Fitting a nanobody to the carrier domain of CfoA

An exposed patch of helices and loops that mixes greasy side chains with polar and charged ones sets a binder two tasks: to shield the hydrocarbon from water, and to leave the polar groups either solvated or paired. Here the patch belongs to the carrier domain of the chalcone synthase CfoA from Aspergillus candidus, and the binder is a nanobody. All structures and binding effects below are computed rather than measured, and may be mistaken.

Target sequence: NRHDTLLGLVRDEIAAVLGYQGQDMLPDQRLDDLGFDSFTSVMLTNRLRVLTGLSYLPVTLALDYDTTTALVEYLLPRI

Starting nanobody: QVQLQESGGGLVQAGGSLRLSCATSTHIPSDYVMAWFRQAPGKEREFVAVLVKKFDFIDYANSVKNRFTISRDNAKNTVYLQMNSLKPEDTAVYYCAAGSLNAKKPGIDGIDNWGQGTQVTVSS

Numbering runs sequentially along each chain, not by an antibody scheme. At the outset, the binder's V33, A35, F37, F47, V50 and I111 surround target F39. Its CDR2 loop reaches target S38, V42 and V59, while CDR3 meets target N46 and R47. Each step alters the binder that is the current lead, initially this one.

Step 1 is A35→L/L101→R. In CDR1, A35 rests against target F39; in CDR3, L101 lies against target N46 and hydrogen-bonds to it through the backbone. Predicted binding worsens sharply, and no reliable bound arrangement emerges. Leucine may crowd the phenyl ring, or arginine may be repelled by the target's nearby arginines.

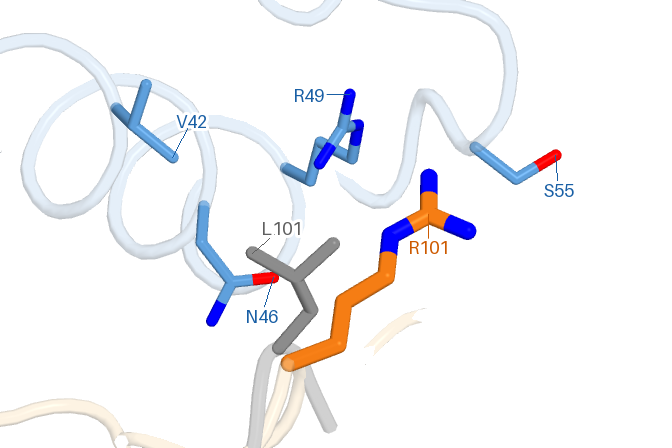
L101→R overlaid on the earlier pose near target N46 and R49, with the old side chain gray, the new one orange and target residues blue. The close-ups each come from a single predicted structure, whose polar contacts are dashed; the text follows the consensus of the predictions, so the two can differ.

Step 2, A35→G/F57→S, shrinks the same alanine and a CDR2 ring that spans target V42, V59, T60 and L63. According to the prediction, the binder becomes much worse at holding the target, with no trustworthy placement. Both changes remove nonpolar surface, and glycine may also loosen the strand.

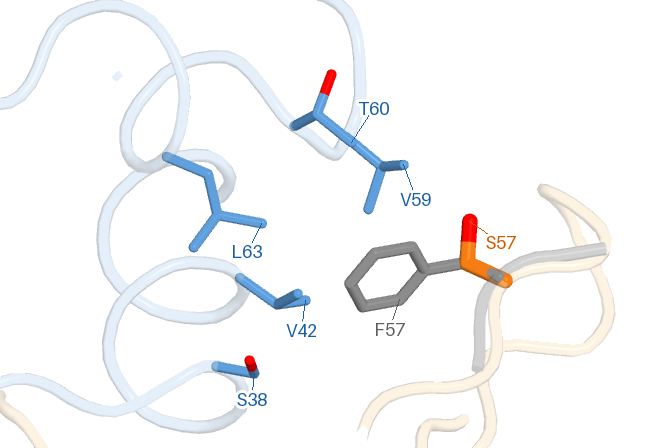
F57→S overlaid on the earlier pose near target V42, V59, T60 and L63.

Step 3, F55→Y/D59→I, concerns CDR2, where F55 touches target V59 and D59 hydrogen-bonds to target S38. In computed binding, this falls far behind the current lead, and the complex is uncertain. Isoleucine cannot accept the serine's hydrogen bond, a plausible cause, although tyrosine's added hydroxyl may contribute.

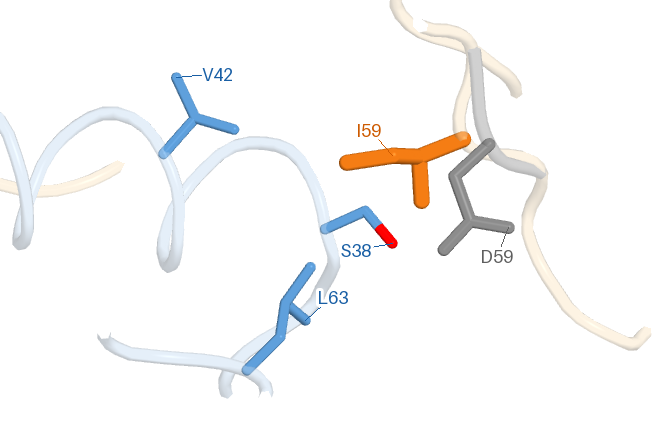
D59→I overlaid on the earlier pose beside target S38.

Step 4 is P106→D/G107→P in CDR3, where P106 leans on target R47 and G107 grazes target M43. Relative to the current lead, the modelled interaction is much weaker and has no dependable geometry. Aspartate could in principle pair with the arginine, but moving a rigid proline into a glycine's place probably reshapes the loop.

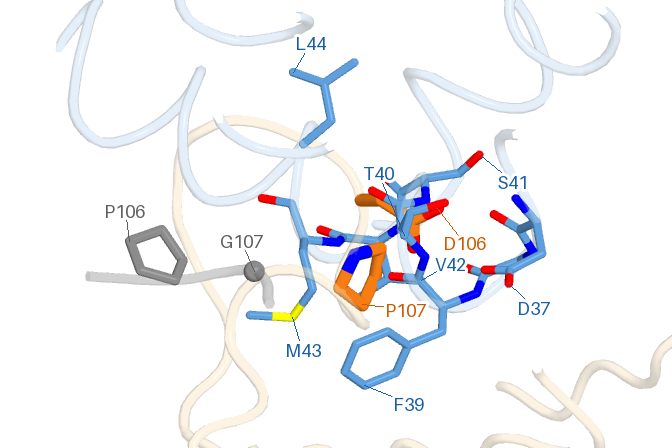
P106→D/G107→P overlaid on the earlier pose near target F39, T40 and M43.

Step 5, L101→F/P106→T, replaces the binder's neighbors of target N46 and R47, respectively. It is expected to yield a looser binder, and no convincing complex forms. The ring may be too bulky beside the asparagine, or the loop may miss proline's constraint.

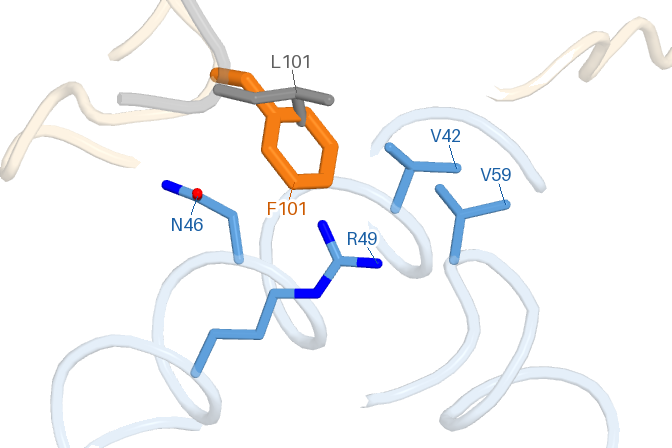
L101→F near target V42, N46 and R49.

Step 6, F55→W/P106→T, enlarges the ring on target V59 and again replaces the proline beside target R47. Following these changes, the target is predicted to be bound less well, in no well-defined orientation. Every variant lacking P106 has fared poorly, suggesting a role in shaping CDR3, though it never changes alone.

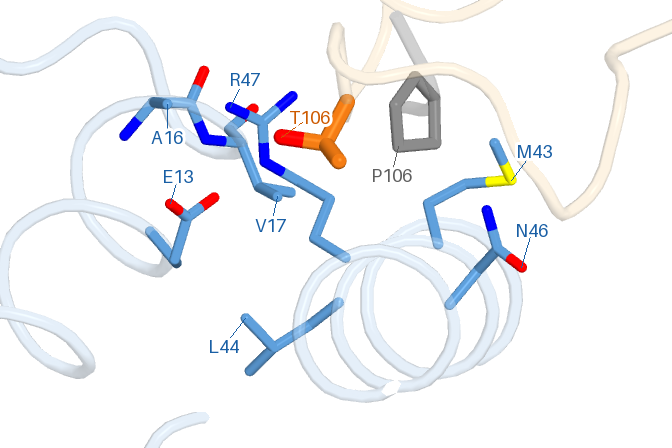
P106→T overlaid on the earlier pose near target V17, M43 and R47.

Step 7 is F55→W/G99→V/K104→Y. F55 touches target V59, while G99 and K104 in CDR3 have no consistent contact. Predicted binding improves, and this becomes the current lead. W55 covers target V42 and N46 as well as V59, binder V99 brushes target F39 and M43, and the backbone of Y104 hydrogen-bonds to target R47. Binder N102 gains a hydrogen bond to target N46, while F57 leaves target L63. Broader coverage probably helps, though the credit cannot be divided. Tryptophan is evidently acceptable at 55, which casts further suspicion on P106→T.

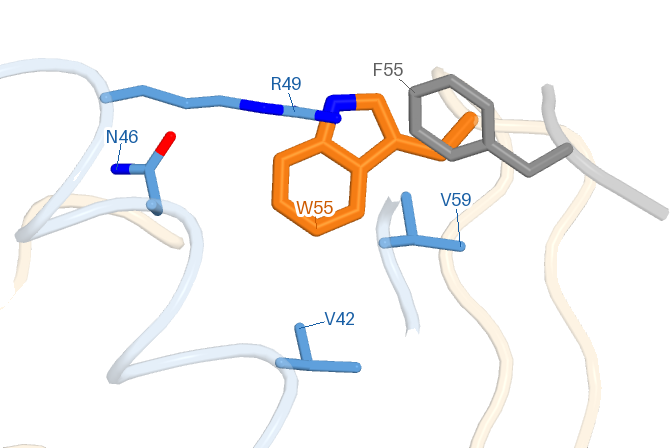
F55→W among target V42, N46, R49 and V59.

Step 8, I108→V/I111→P, alters two CDR3 isoleucines, the first skimming target F39 and the second resting on it. According to the prediction, the binder holds the target better, and both changes are kept. It settles into a shifted position: V108 meets target G19, P111 stays on target F39, V99 presses against target M43, and Y104 packs against and hydrogen-bonds to target E13. The N102 hydrogen bond disappears, as does a contact between P106 and target V17. A trimmer, stiffer loop may seat more comfortably.

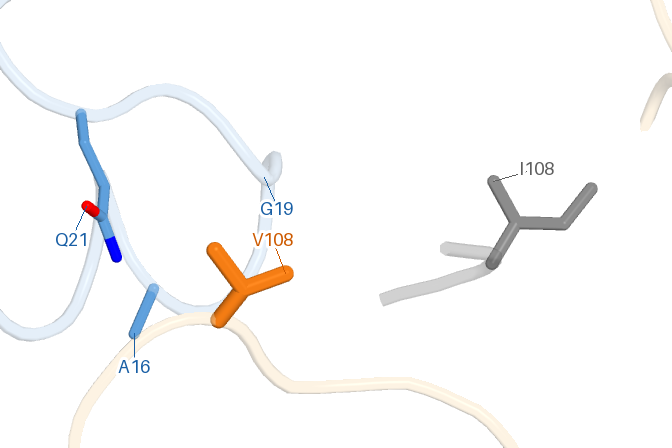
I108→V near target A16, G19 and Q21, with the old binder overlaid on the new pose.

Step 9 is F57→V/D59→Y/K105→T. F57 covers target V42 and V59, D59 bonds to target S38, and the backbone of K105 bonds to target R47. In modelled binding, this is a large setback, leaving no credible complex. Valine has less reach than phenylalanine and tyrosine is much bulkier than aspartate, so CDR2 may no longer fit; the part played by threonine is unclear.

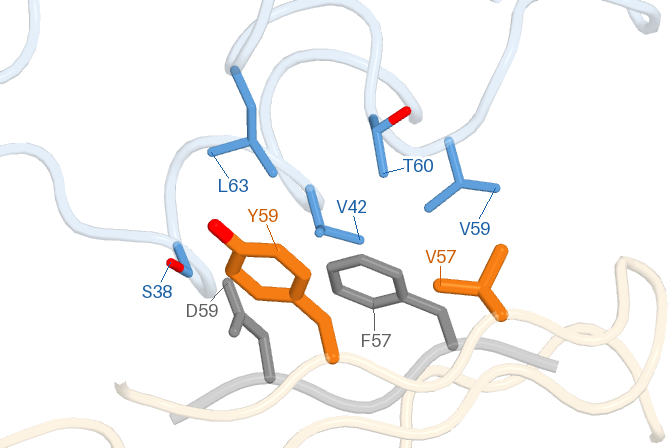
F57→V/D59→Y near target S38, V42, V59 and L63.

Step 10 is W55→F/V108→R/D109→R. W55 spreads over target V42, N46, R49 and V59, and V108 touches target G19. D109 forms a salt bridge with target R47 and a backbone hydrogen bond with target A16. Relative to the current lead, the predicted interaction is weaker. F55 retains only target V59, R108 grazes target A16 and V17, and R109 moves to target L18 and G35, bonding to the glycine's backbone. F57 reaches target T60 and L63, but Y104 loses target E13 and V50. The smaller ring and the added positive charge near target R47 are both plausible costs.

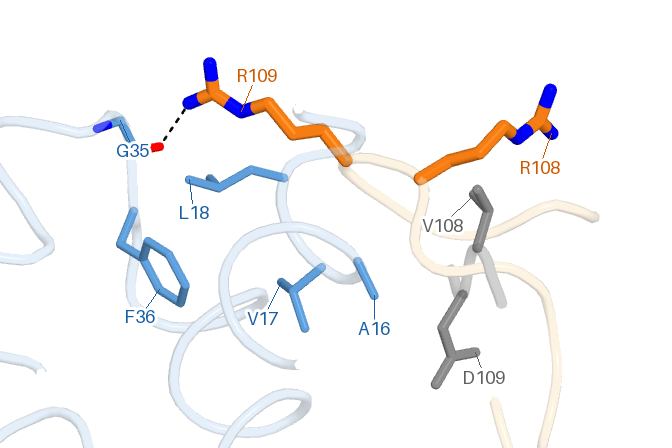
V108→R/D109→R near target A16, V17, L18 and G35, with the old binder overlaid on the new pose.

Step 11 is L101→S/Y104→D. L101 holds its backbone bond and packing with target N46, while Y104 bonds to target E13 and lies against target R47 and V50. The pair yields a tighter predicted binder and becomes the current lead. S101 scarcely reaches target N46 and D104 has no lasting partner, so local contacts do not explain the gain. The binder shifts, bringing V33 onto target V42 and F57 onto target T60 and L63, while W55 leaves target V42 and the backbone bonds of K105 and D109 vanish. Smaller side chains may permit a better overall seating.

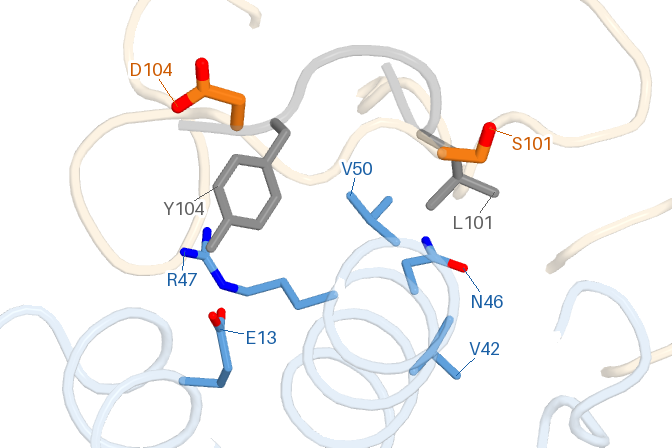
L101→S/Y104→D near target E13, N46, R47 and V50.

Step 12 is A35→P/D59→E/S100→D, at residues that respectively touch target F39, bond to target S38 and skim target N46. Afterward, the target is expected to be bound far less well, and the binder cannot be placed reliably. Proline may disrupt the strand, and glutamate, despite keeping the charge, may overshoot the serine.

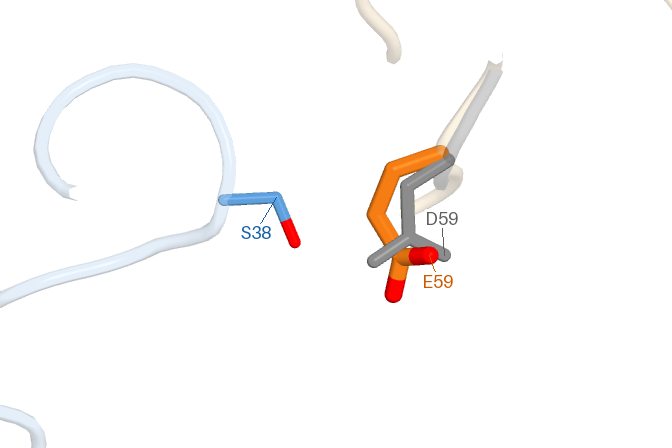
D59→E overlaid on the earlier pose beside target S38.

Step 13, D59→L/S101→D, replaces the partner of target S38 and the serine at the edge of target N46. Computed binding worsens greatly, with no settled complex. Leucine resembles aspartate in shape but cannot hydrogen-bond through its side chain, so polarity may matter at 59; the new charge at 101 could also hurt.

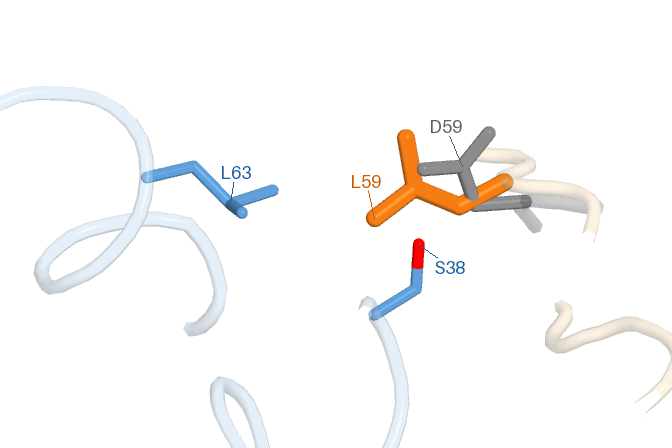
D59→L near target S38 and L63.

Step 14 is A103→V/D109→T. A103 rests on target R47 and bonds to it through the backbone, whereas D109 now has no regular contact. According to the prediction, the binder is about as good as before, and the current lead stays. V103 touches target R47 and V50 without the hydrogen bond, and T109 meets target A16 and V17. The added packing may merely offset the lost bond.

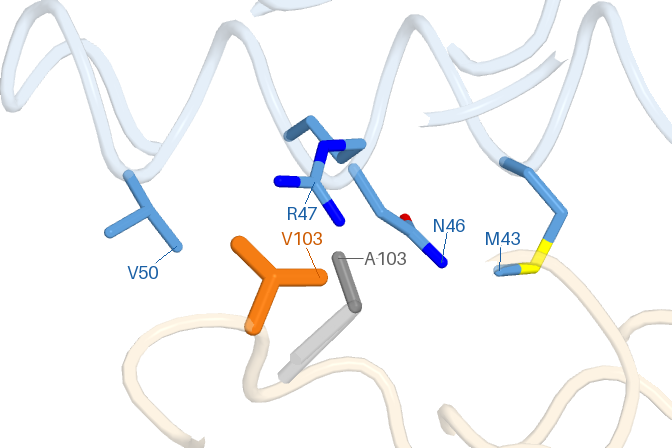
A103→V near target R47 and V50.

Step 15 is V33→F/D59→S/V108→T. In CDR1, V33 nestles against target F39, V42 and M43; D59 bonds to target S38; and V108 now lies on target V17 and L18. In predicted binding, the variant drops far below the current lead, without a believable complex. Phenylalanine may overfill the center, serine may fall short of its partner, and threonine brings a hydroxyl to a greasy surface.

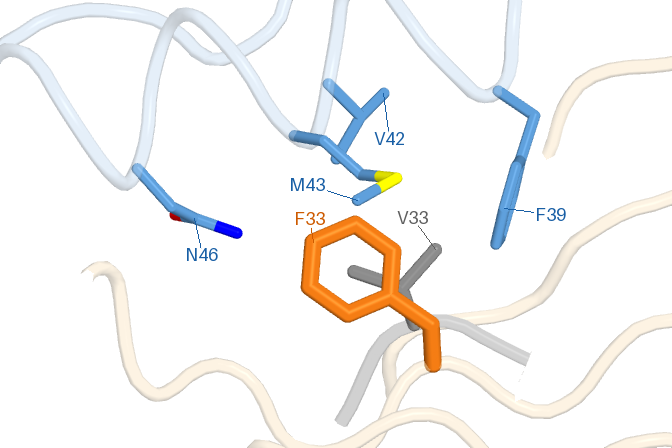
V33→F among target F39, V42 and M43.

Step 16, S101→L/V108→I, restores two starting residues where serine grazes target N46 and valine covers target V17 and L18. Relative to the current lead, the modelled interaction is much weaker. L101 recovers its packing and backbone bond with target N46, and I108 turns to target F39. However, the binder shifts, separating V33 from target V42 and A103 from target R47. A recovered local bond apparently cannot make up for the altered seating.

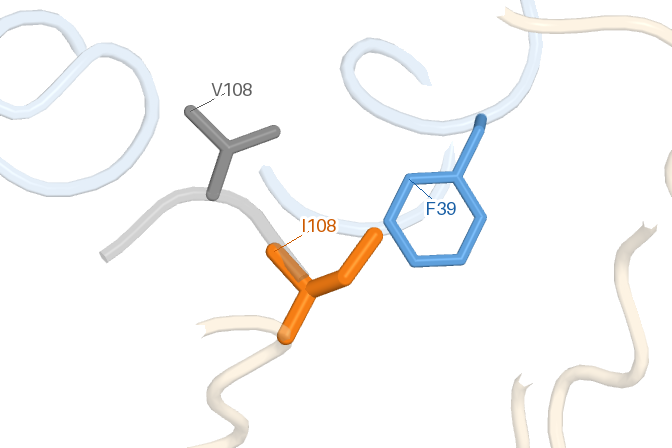
V108→I beside target F39, with the old binder overlaid on the new pose.

Step 17 is F57→W/K105→L. F57 spans target V42, V59, T60 and L63, and K105 lightly touches target M43. The result is predicted to be a far looser binder. W57 keeps the same neighbors, L105 meets target V17 and M43, and binder V52 and S101 gain packing on target V42 and N46, respectively. A103, though, loses its hold on target R47. That loss may matter, but the contacts do not account for so large a decline.

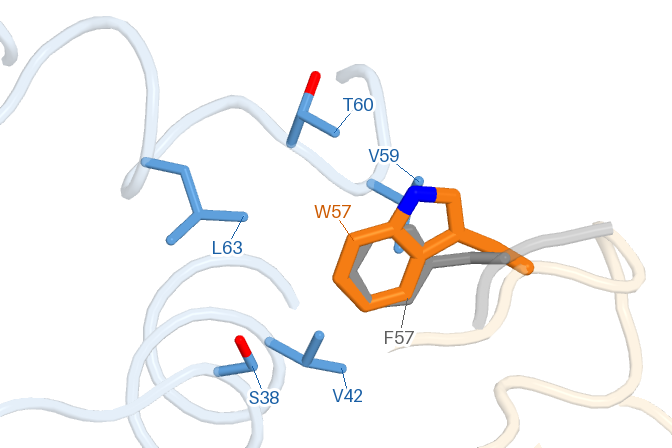
F57→W among target V42, V59, T60 and L63.

Step 18, A35→V/F57→V, enlarges the residue against target F39 and shrinks the one stretching from target V42 to L63. Following these changes, the target is expected to be bound much more poorly, with no reliable arrangement. Both valines are nonpolar, which suggests that size and shape matter here as well as hydrophobicity.

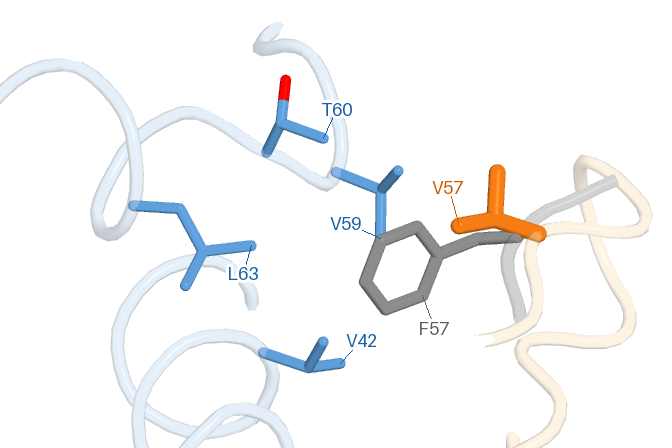
F57→V overlaid on the earlier pose near target V42, V59, T60 and L63.

The best design is therefore the product of step 11, differing from the start by F55→W/G99→V/L101→S/K104→D/I108→V/I111→P. Its interface is modelled with confidence, and its predicted binding is far better than the starting design's.

Final nanobody: QVQLQESGGGLVQAGGSLRLSCATSTHIPSDYVMAWFRQAPGKEREFVAVLVKKWDFIDYANSVKNRFTISRDNAKNTVYLQMNSLKPEDTAVYYCAAVSSNADKPGVDGPDNWGQGTQVTVSS

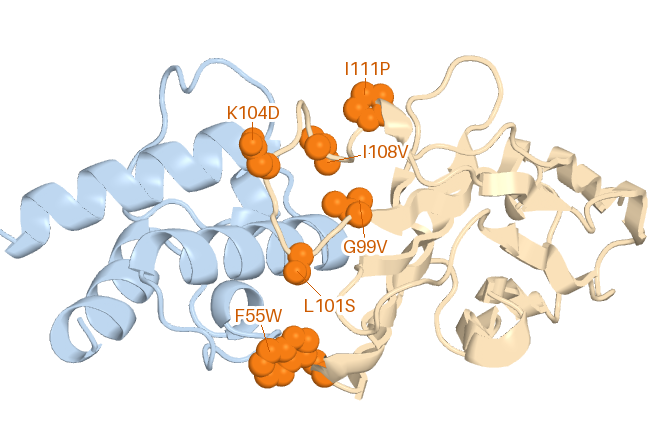
The final complex, with the target pale blue, the binder pale orange and side chains that differ from the start as orange spheres.

For this target, the predictions favor a close nonpolar pocket around its F39, built from binder V33, A35, F37, F47, V50 and V99, with V33 and V99 also covering target M43. Beside the pocket, they favor phenylalanine at binder 57 across target V42, V59, T60 and L63, tryptophan at 55 against target R49 and V59, and aspartate at 59 to hydrogen-bond with target S38. In CDR3, they favor small residues: serine at 101, alanine at 103 with its backbone bonded to target R47, and valine at 108 on target V17 and L18.

The predictions argue against replacing binder A35, F57, D59 or P106, adding bulk at 33 or 101, and placing arginines at 108 and 109. Because every step combines changes, these preferences remain inferences. Together they point to a binder whose CDR3 lets the central pocket seat well, even at the cost of some contacts around the rim.